Mutating a minibinder against a bacterial HNH nuclease domain-containing protein

The target was a bacterial HNH nuclease domain-containing protein: MSASKRRRVLDIIATDNTFERTDFRGREVWLGKCLHCNAHLMVDLNGDPISRATIEHIIPRTHGGTDALENLGLACARCNQGKGSRHDPRYNKDARAQELVARLQARRRERWRIPEAPDSED

The starting binder was: QELSEAERAELAFRLQLEVYRYYAEYYAKHGSASRKVYKALRKVYKAIKKAPKTGDFDEAFRLYEEFKELLASQ

Here is the predicted structure of the unmutated complex.
């Protein structure tokens, strides 16, 4: 994964109140929740996913979505695999697709937080 | 001229995004955040979250500009 992609993952985590530091097999990791289904996601402190977390565009790029942080969240592999119709232009006007976008936008804002205080270590 | 409750909430959210954008850029450049910078971050976020309830964003805007100036001076 590129350094810029890792930074983007960490920016999402820093502003998502479901992610907290936790111990996993003797190392500290980020443990949080998929934006779609609330399944647990695990990411190392460098921003590399340990579980199959991916960057989710709430409004897909093919529908005019941006890389702005408010349009980004983390999703599990299952939810990412199931979103194919979201990218079809014919479904952009579908009430179901618009309702999903609105629900994800609301959830991203509900989860929004300030970053935690920097550790004094290292 | 007066903002609705929904418009106040949207403005507050947009300000939080801008504050984080500046903070994240600073953090990436410096690799860390000083105690002074983090305290300023908390202060501006607190003012932004308070503003929709009163409808008065003046303190939030002032602290936002001060925060940007602080980061620029680093």
């Amino acid at each position: 994964m590129s350094a810029s992609k890792r930074r983007r993952v960490l920016d999402i985590i820093a502003t998502d109140n479901t992610f907290e530091r936790t111990d996993f097999r003797g190392r500290e990791v980020w443990l949080g929740k998929c934006l779609h289904c609330n399944a647990h996601l695990m990411v190392d402190l460098n921003g590399d996913p340990i579980s199959r977390a991916t960057i989710e565009h709430i409004i897909p790029r093919t529908h005019g979505g941006t890389d702005a942080l408010e349009n980004l969240g983390l999703a599990c592999a299952r939810c990412n695999q199931g979103k194919g119709s979201r990218h079809d232009p014919r479904y952009n006007k579908d009430a179901r697709a618009q309702e999903l976008v609105a629900r994800l936008q609301a959830r991203r804002r509900e989860r929004w937080r300030i970053p935690e205080a920097p550790d004094s270590e290292d | 001229q007066e903002l609705s409750e929904a418009e106040r909430a949207e403005l507050a959210f947009r300000l939080q995004l801008e504050v984080y954008r500046y903070y994240a850029e600073y953090y990436a450049k410096h690799g860390s955040a000083s105690r002074k910078v983090y305290k300023a971050l908390r202060k501006v976020y607190k003012a932004i979250k308070k503003a929709p309830k009163t409808g008065d964003f003046d303190e939030a805007f002032r602290l936002y500009e001060e925060f940007k100036e602080l980061l620029a001076s680093q």

All structures and binding outcomes here were predicted computationally, and none was measured.

The first step was Lys49→Arg, in the binder's second helix, where the lysine had no lasting contact with the target. The mutant was predicted to bind worse than its parent, the starting design. It could not be placed confidently on the target, and the contacts offered no explanation.

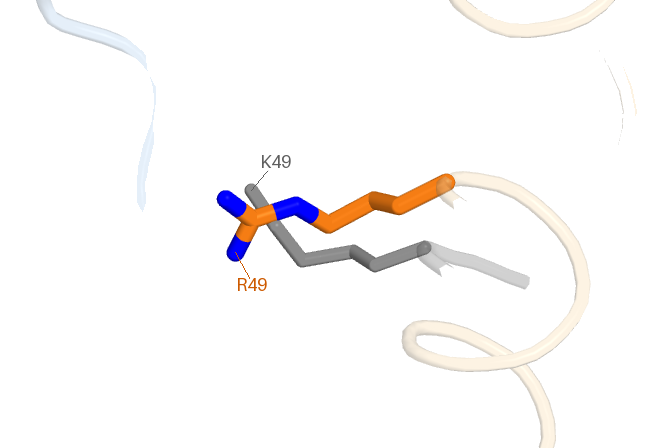
Lys49→Arg, with the old side chain gray and the new one orange; target residues, blue in the close-ups, are too distant to appear here. Throughout, dashed lines are the polar contacts of just the one model drawn; the text counts only contacts that most of the models share.

Tyr38→Lys replaced a second-helix tyrosine that hydrogen-bonded to the backbone of target Pro115 and Ala117 and lay against Glu116, Ala117 and Pro118. The model rated this variant less likely to bind and found no reliable pose. A flexible lysine probably could not replace a flat ring against this proline-rich loop.

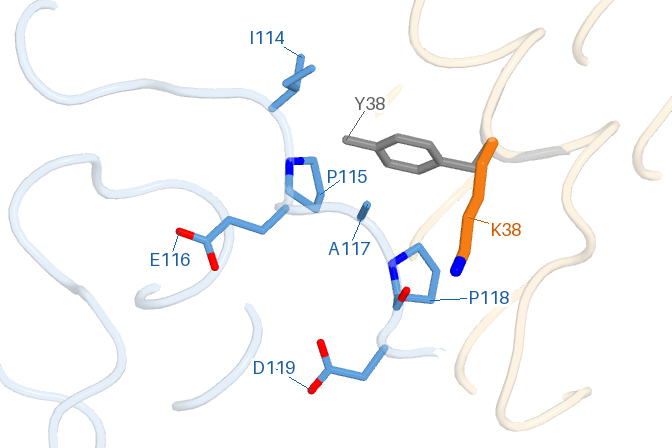
Tyr38→Lys, overlaid on the parent's pose, with target residues Ile114 to Asp119.

Tyr20→Ile changed a first-helix residue that hydrogen-bonded to target Asp11 and packed against Asp11, Ala14, Thr15, Leu69 and Pro115. The mutation was predicted to weaken binding, and the pose became uncertain. Isoleucine lacks the hydroxyl and probably the reach to bridge these separate parts of the target.

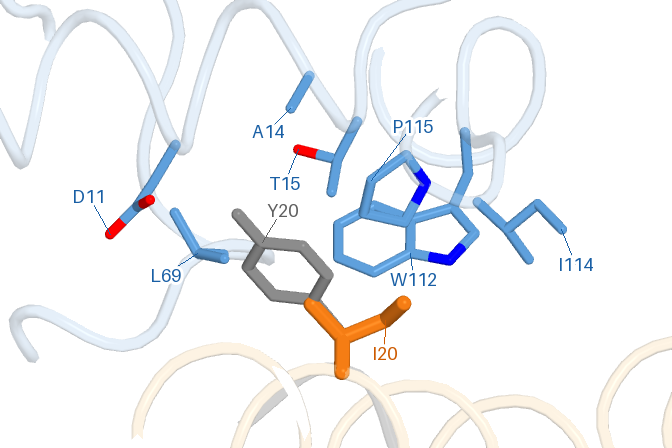
Tyr20→Ile, with target Asp11, Ala14, Thr15, Leu69 and Pro115 among the residues shown.

Tyr20→Val put a still smaller side chain into the same site beside target Asp11. It too was inferior by the score and had no dependable pose, suggesting that hydrophobicity alone was not enough here.

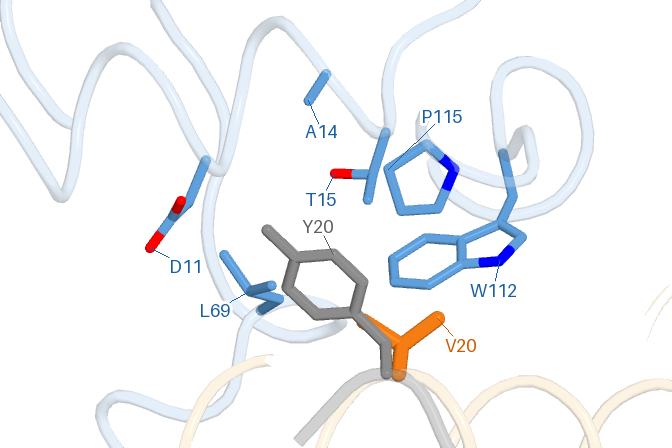
Tyr20→Val, with target Asp11, Ala14, Thr15, Leu69, Trp112 and Pro115.

Leu17→Val shortened a first-helix side chain that rested on target Glu70 and Trp112. This variant was predicted to bind far better and became the parent. Valine kept both contacts, and binder Tyr45 gained a hydrogen bond to target Trp112. The smaller residue may have let the binder settle more closely around the tryptophan.

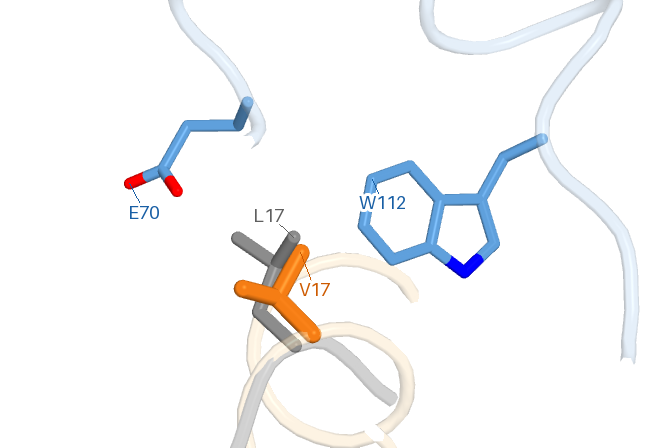
Leu17→Val, with target Glu70 and Trp112.

Phe13→Glu/Tyr20→Met changed two first-helix aromatics. The phenylalanine had packed against target Glu70, Arg109 and Trp112, while the tyrosine now touched Trp112 as well as its earlier partners. The model judged the pair far less likely to bind and could not settle on a pose. Removing both rings and placing a negative charge near target Glu70 could each have hurt, but their effects were not separated.

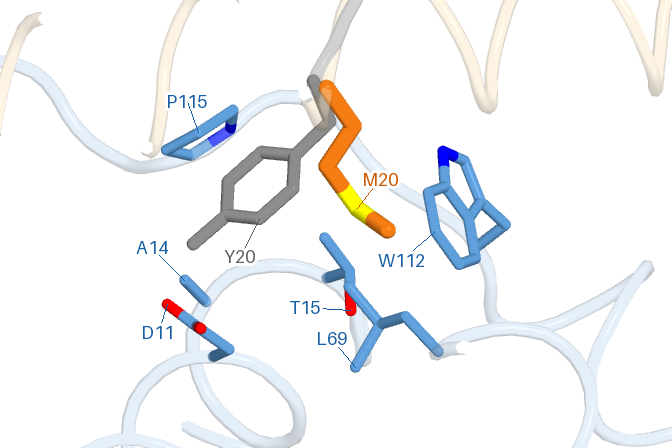
The Tyr20→Met mutation, overlaid on the parent's pose, with target Asp11, Ala14, Thr15, Leu69, Trp112 and Pro115.

Tyr45→Phe removed the hydroxyl from a second-helix residue that hydrogen-bonded to target Trp112 and packed against Trp112, Arg113 and Ile114. Predicted binding weakened. The new ring lay against Ile114 and Pro115 instead, and binder Leu41 lost its contact with target Ile114. Binder Gln16 gained a hydrogen bond to target Trp112, apparently too little to compensate. The hydroxyl may have helped position the ring along the loop.

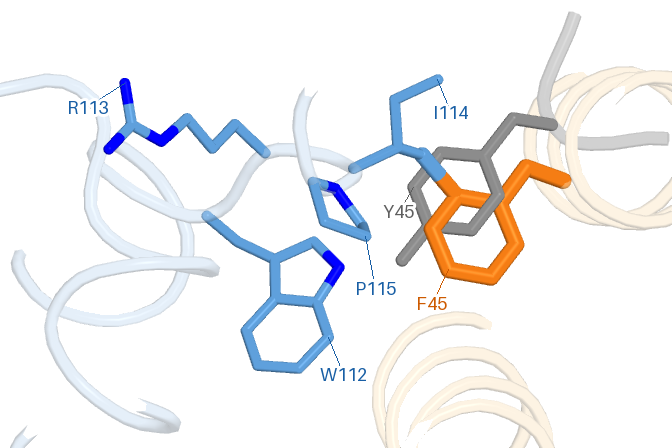
Tyr45→Phe, with target Trp112, Arg113, Ile114 and Pro115.

Phe13→Tyr/Gln16→Met altered two first-helix residues that met target Trp112, the phenylalanine also touching Glu70 and Arg109. The double mutant was superior by the score and took over as parent. Both positions kept their partners, although binder Tyr45 lost its hydrogen bond and packing with Trp112, so that bond was not indispensable. Methionine may suit the tryptophan's ring better than polar glutamine, but it was never tested alone.

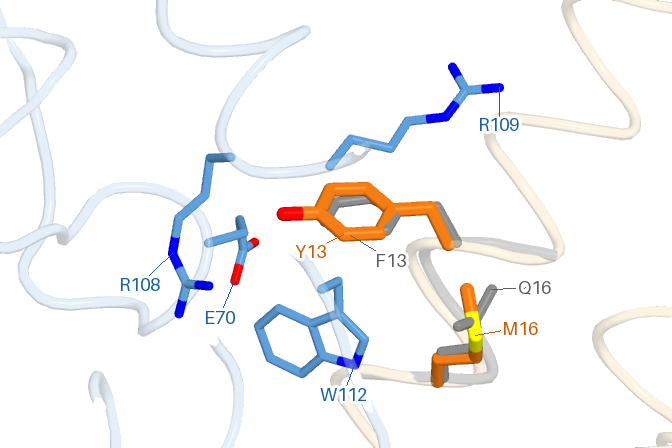
Phe13→Tyr/Gln16→Met, with target Glu70, Arg108, Arg109 and Trp112.

Lys49→Arg was then tried on this parent, whose lysine still had no steady partner on the target. Predicted binding was essentially unchanged, so the lysine stayed. The arginine hydrogen-bonded to the backbone of target Trp112, but such a bond at the rim may do little more than replace one to water.

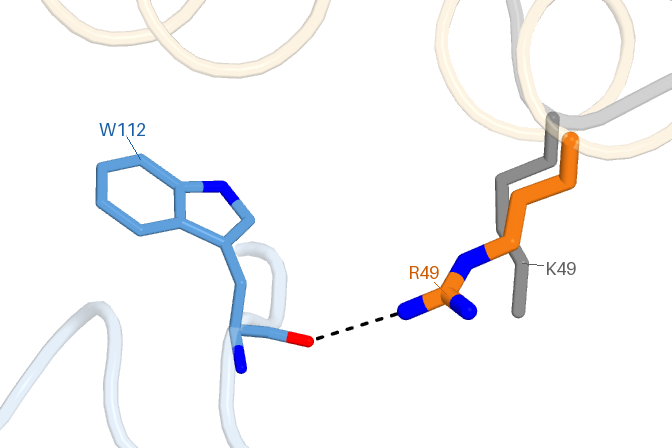
Lys49→Arg, with target Trp112.

Lys46→Glu reversed the charge of a second-helix residue with no persistent target contact. The variant was about level with the parent by the score and was not kept. Glutamate found no partner either, which likely explains the indifference.

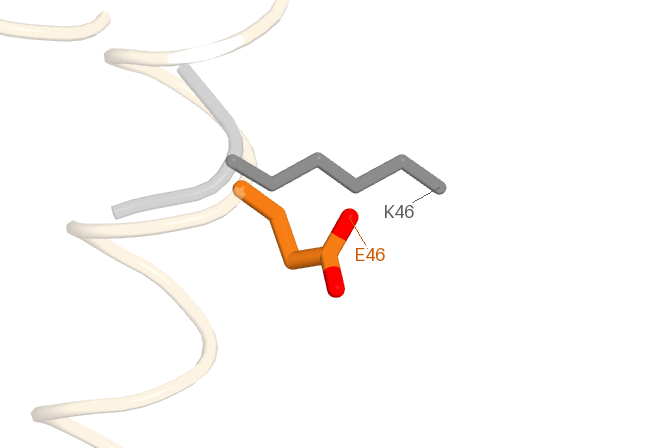
Lys46→Glu, with no target residue near enough to show.

Ala28→Tyr placed a large ring late in the first helix, where alanine had made no stable contact. It was predicted to strengthen binding and was carried forward. The tyrosine packed against target Arg7 and hydrogen-bonded to Asp11, already the partner of binder Tyr20. It probably helped by extending the interface along a target helix that alanine could not reach.

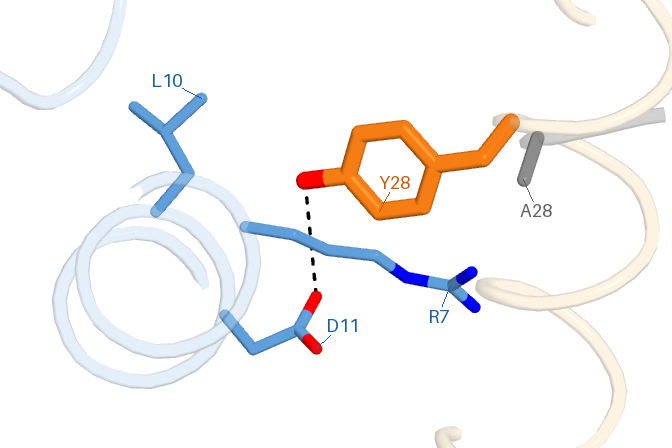
Ala28→Tyr, with target Arg7, Leu10 and Asp11.

Ala33→Leu enlarged a residue in the loop between the binder's first two helices, where alanine only grazed target Pro118. The mutant was predicted to bind far worse. Leucine did pack against Pro118, so the contacts do not account for the loss, though its bulk may have disturbed the turn or the neighboring target loop.

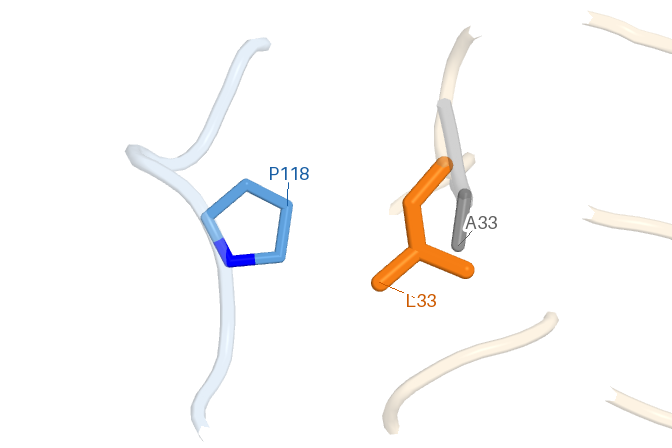
Ala33→Leu, with target Pro118.

Tyr13→Phe restored the original ring against target Glu70, Arg109 and Trp112. By the model, it was about as likely to bind as the parent, and tyrosine was retained. Phenylalanine made the same contacts, so the hydroxyl seemed unimportant. That hints that binder Met16 supplied the earlier paired gain, although the background had since changed.

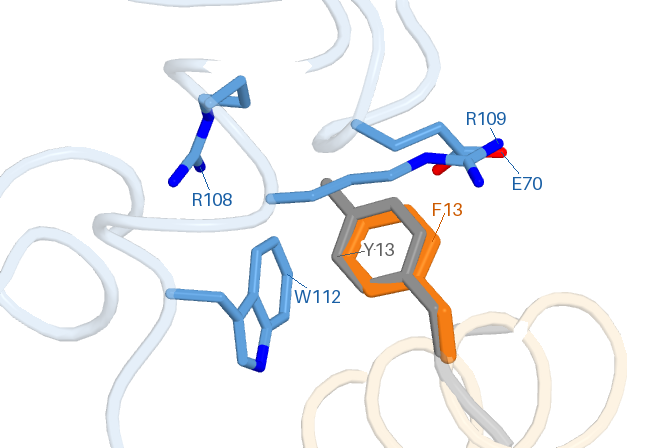
Tyr13→Phe, with target Glu70, Arg108, Arg109 and Trp112.

Lys49→Arg came up again, now with binder Tyr28 in place and the lysine still making no steady contact. It made no appreciable difference to predicted binding and was dropped. The arginine merely brushed target Trp112, Arg113 and Ile114, consistent with a peripheral position.

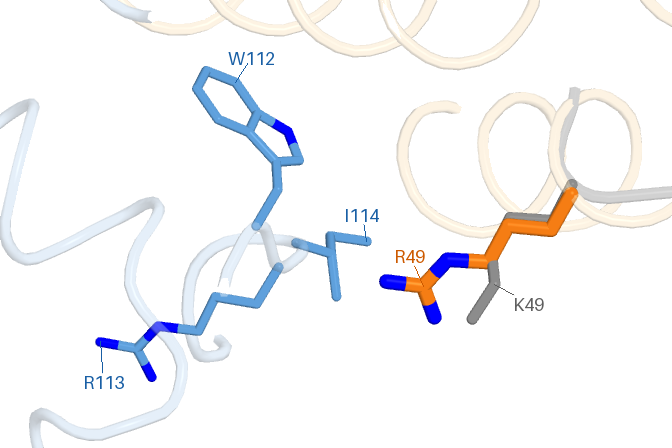
Lys49→Arg, with target Trp112, Arg113 and Ile114.

Arg21→Glu reversed a first-helix charge that had no regular partner on the target. The result was comparable by the score, and the parent stood. The glutamate only skimmed target Leu69. Elsewhere, binder Glu25 formed a salt bridge with target Arg7, and the backbone of binder Ala9 hydrogen-bonded to target Arg109, but these additions brought no evident benefit.

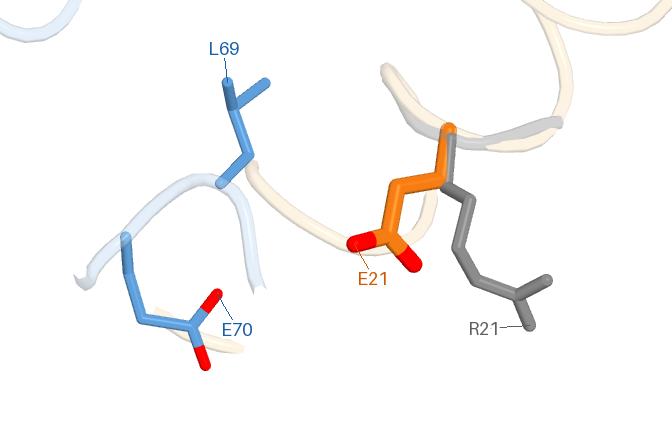
Arg21→Glu, with target Leu69 and Glu70.

Lys46→Glu was repeated on the current parent, where the lysine again had no sustained target contact. Predicted binding stayed about the same. As before, the glutamate did not engage the target, and it was not adopted.

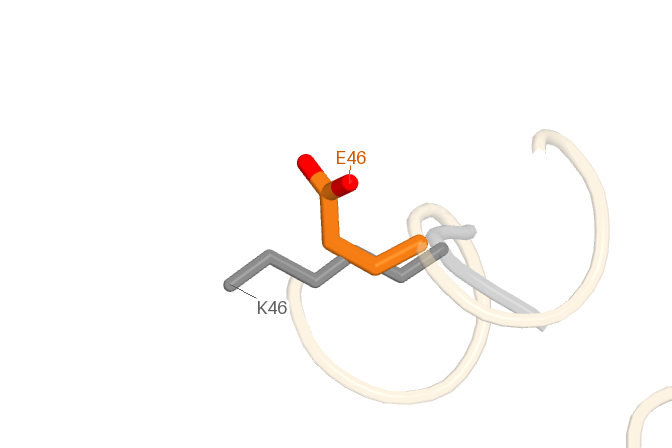
Lys46→Glu, with no target residue within drawing distance.

The best design overall carried Phe13→Tyr/Gln16→Met/Leu17→Val/Ala28→Tyr. It was predicted to bind far better than the start, with a confidently modelled interface that again included the hydrogen bond from binder Tyr45 to target Trp112.

Its sequence was: QELSEAERAELAYRLMVEVYRYYAEYYYKHGSASRKVYKALRKVYKAIKKAPKTGDFDEAFRLYEEFKELLASQ

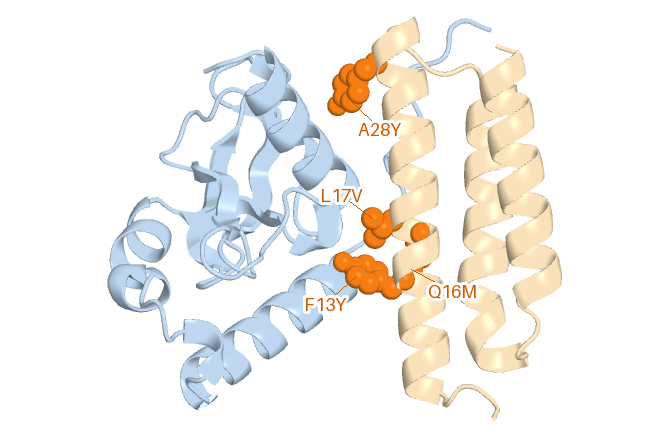
The final complex, with the target pale blue, the binder pale orange and the side chains that differ from the start as orange spheres.

For this target, the predictions favored a first helix that covered target Trp112 with an aromatic ring at binder position 13, methionine at 16 (adopted as one of a pair) and a compact valine at 17. They favored tyrosines at binder positions 20 and 28, both hydrogen-bonding to target Asp11. Along the target loop from Trp112 to Pro118, they favored binder Tyr38 and Tyr45, each combining ring packing with hydrogen bonding. Binder Glu10 paired with target Arg109, and binder Tyr23, Leu41 and Arg42 added packing around target Ile114 and Pro115, though these four were never varied.

The predictions argued against aliphatic replacements for binder Tyr20, lysine at 38, phenylalanine at 45 and leucine at loop position 33. The changes tried at the binder's peripheral positions 21, 46 and 49 offered no predicted gain, even when they added a hydrogen bond or salt bridge.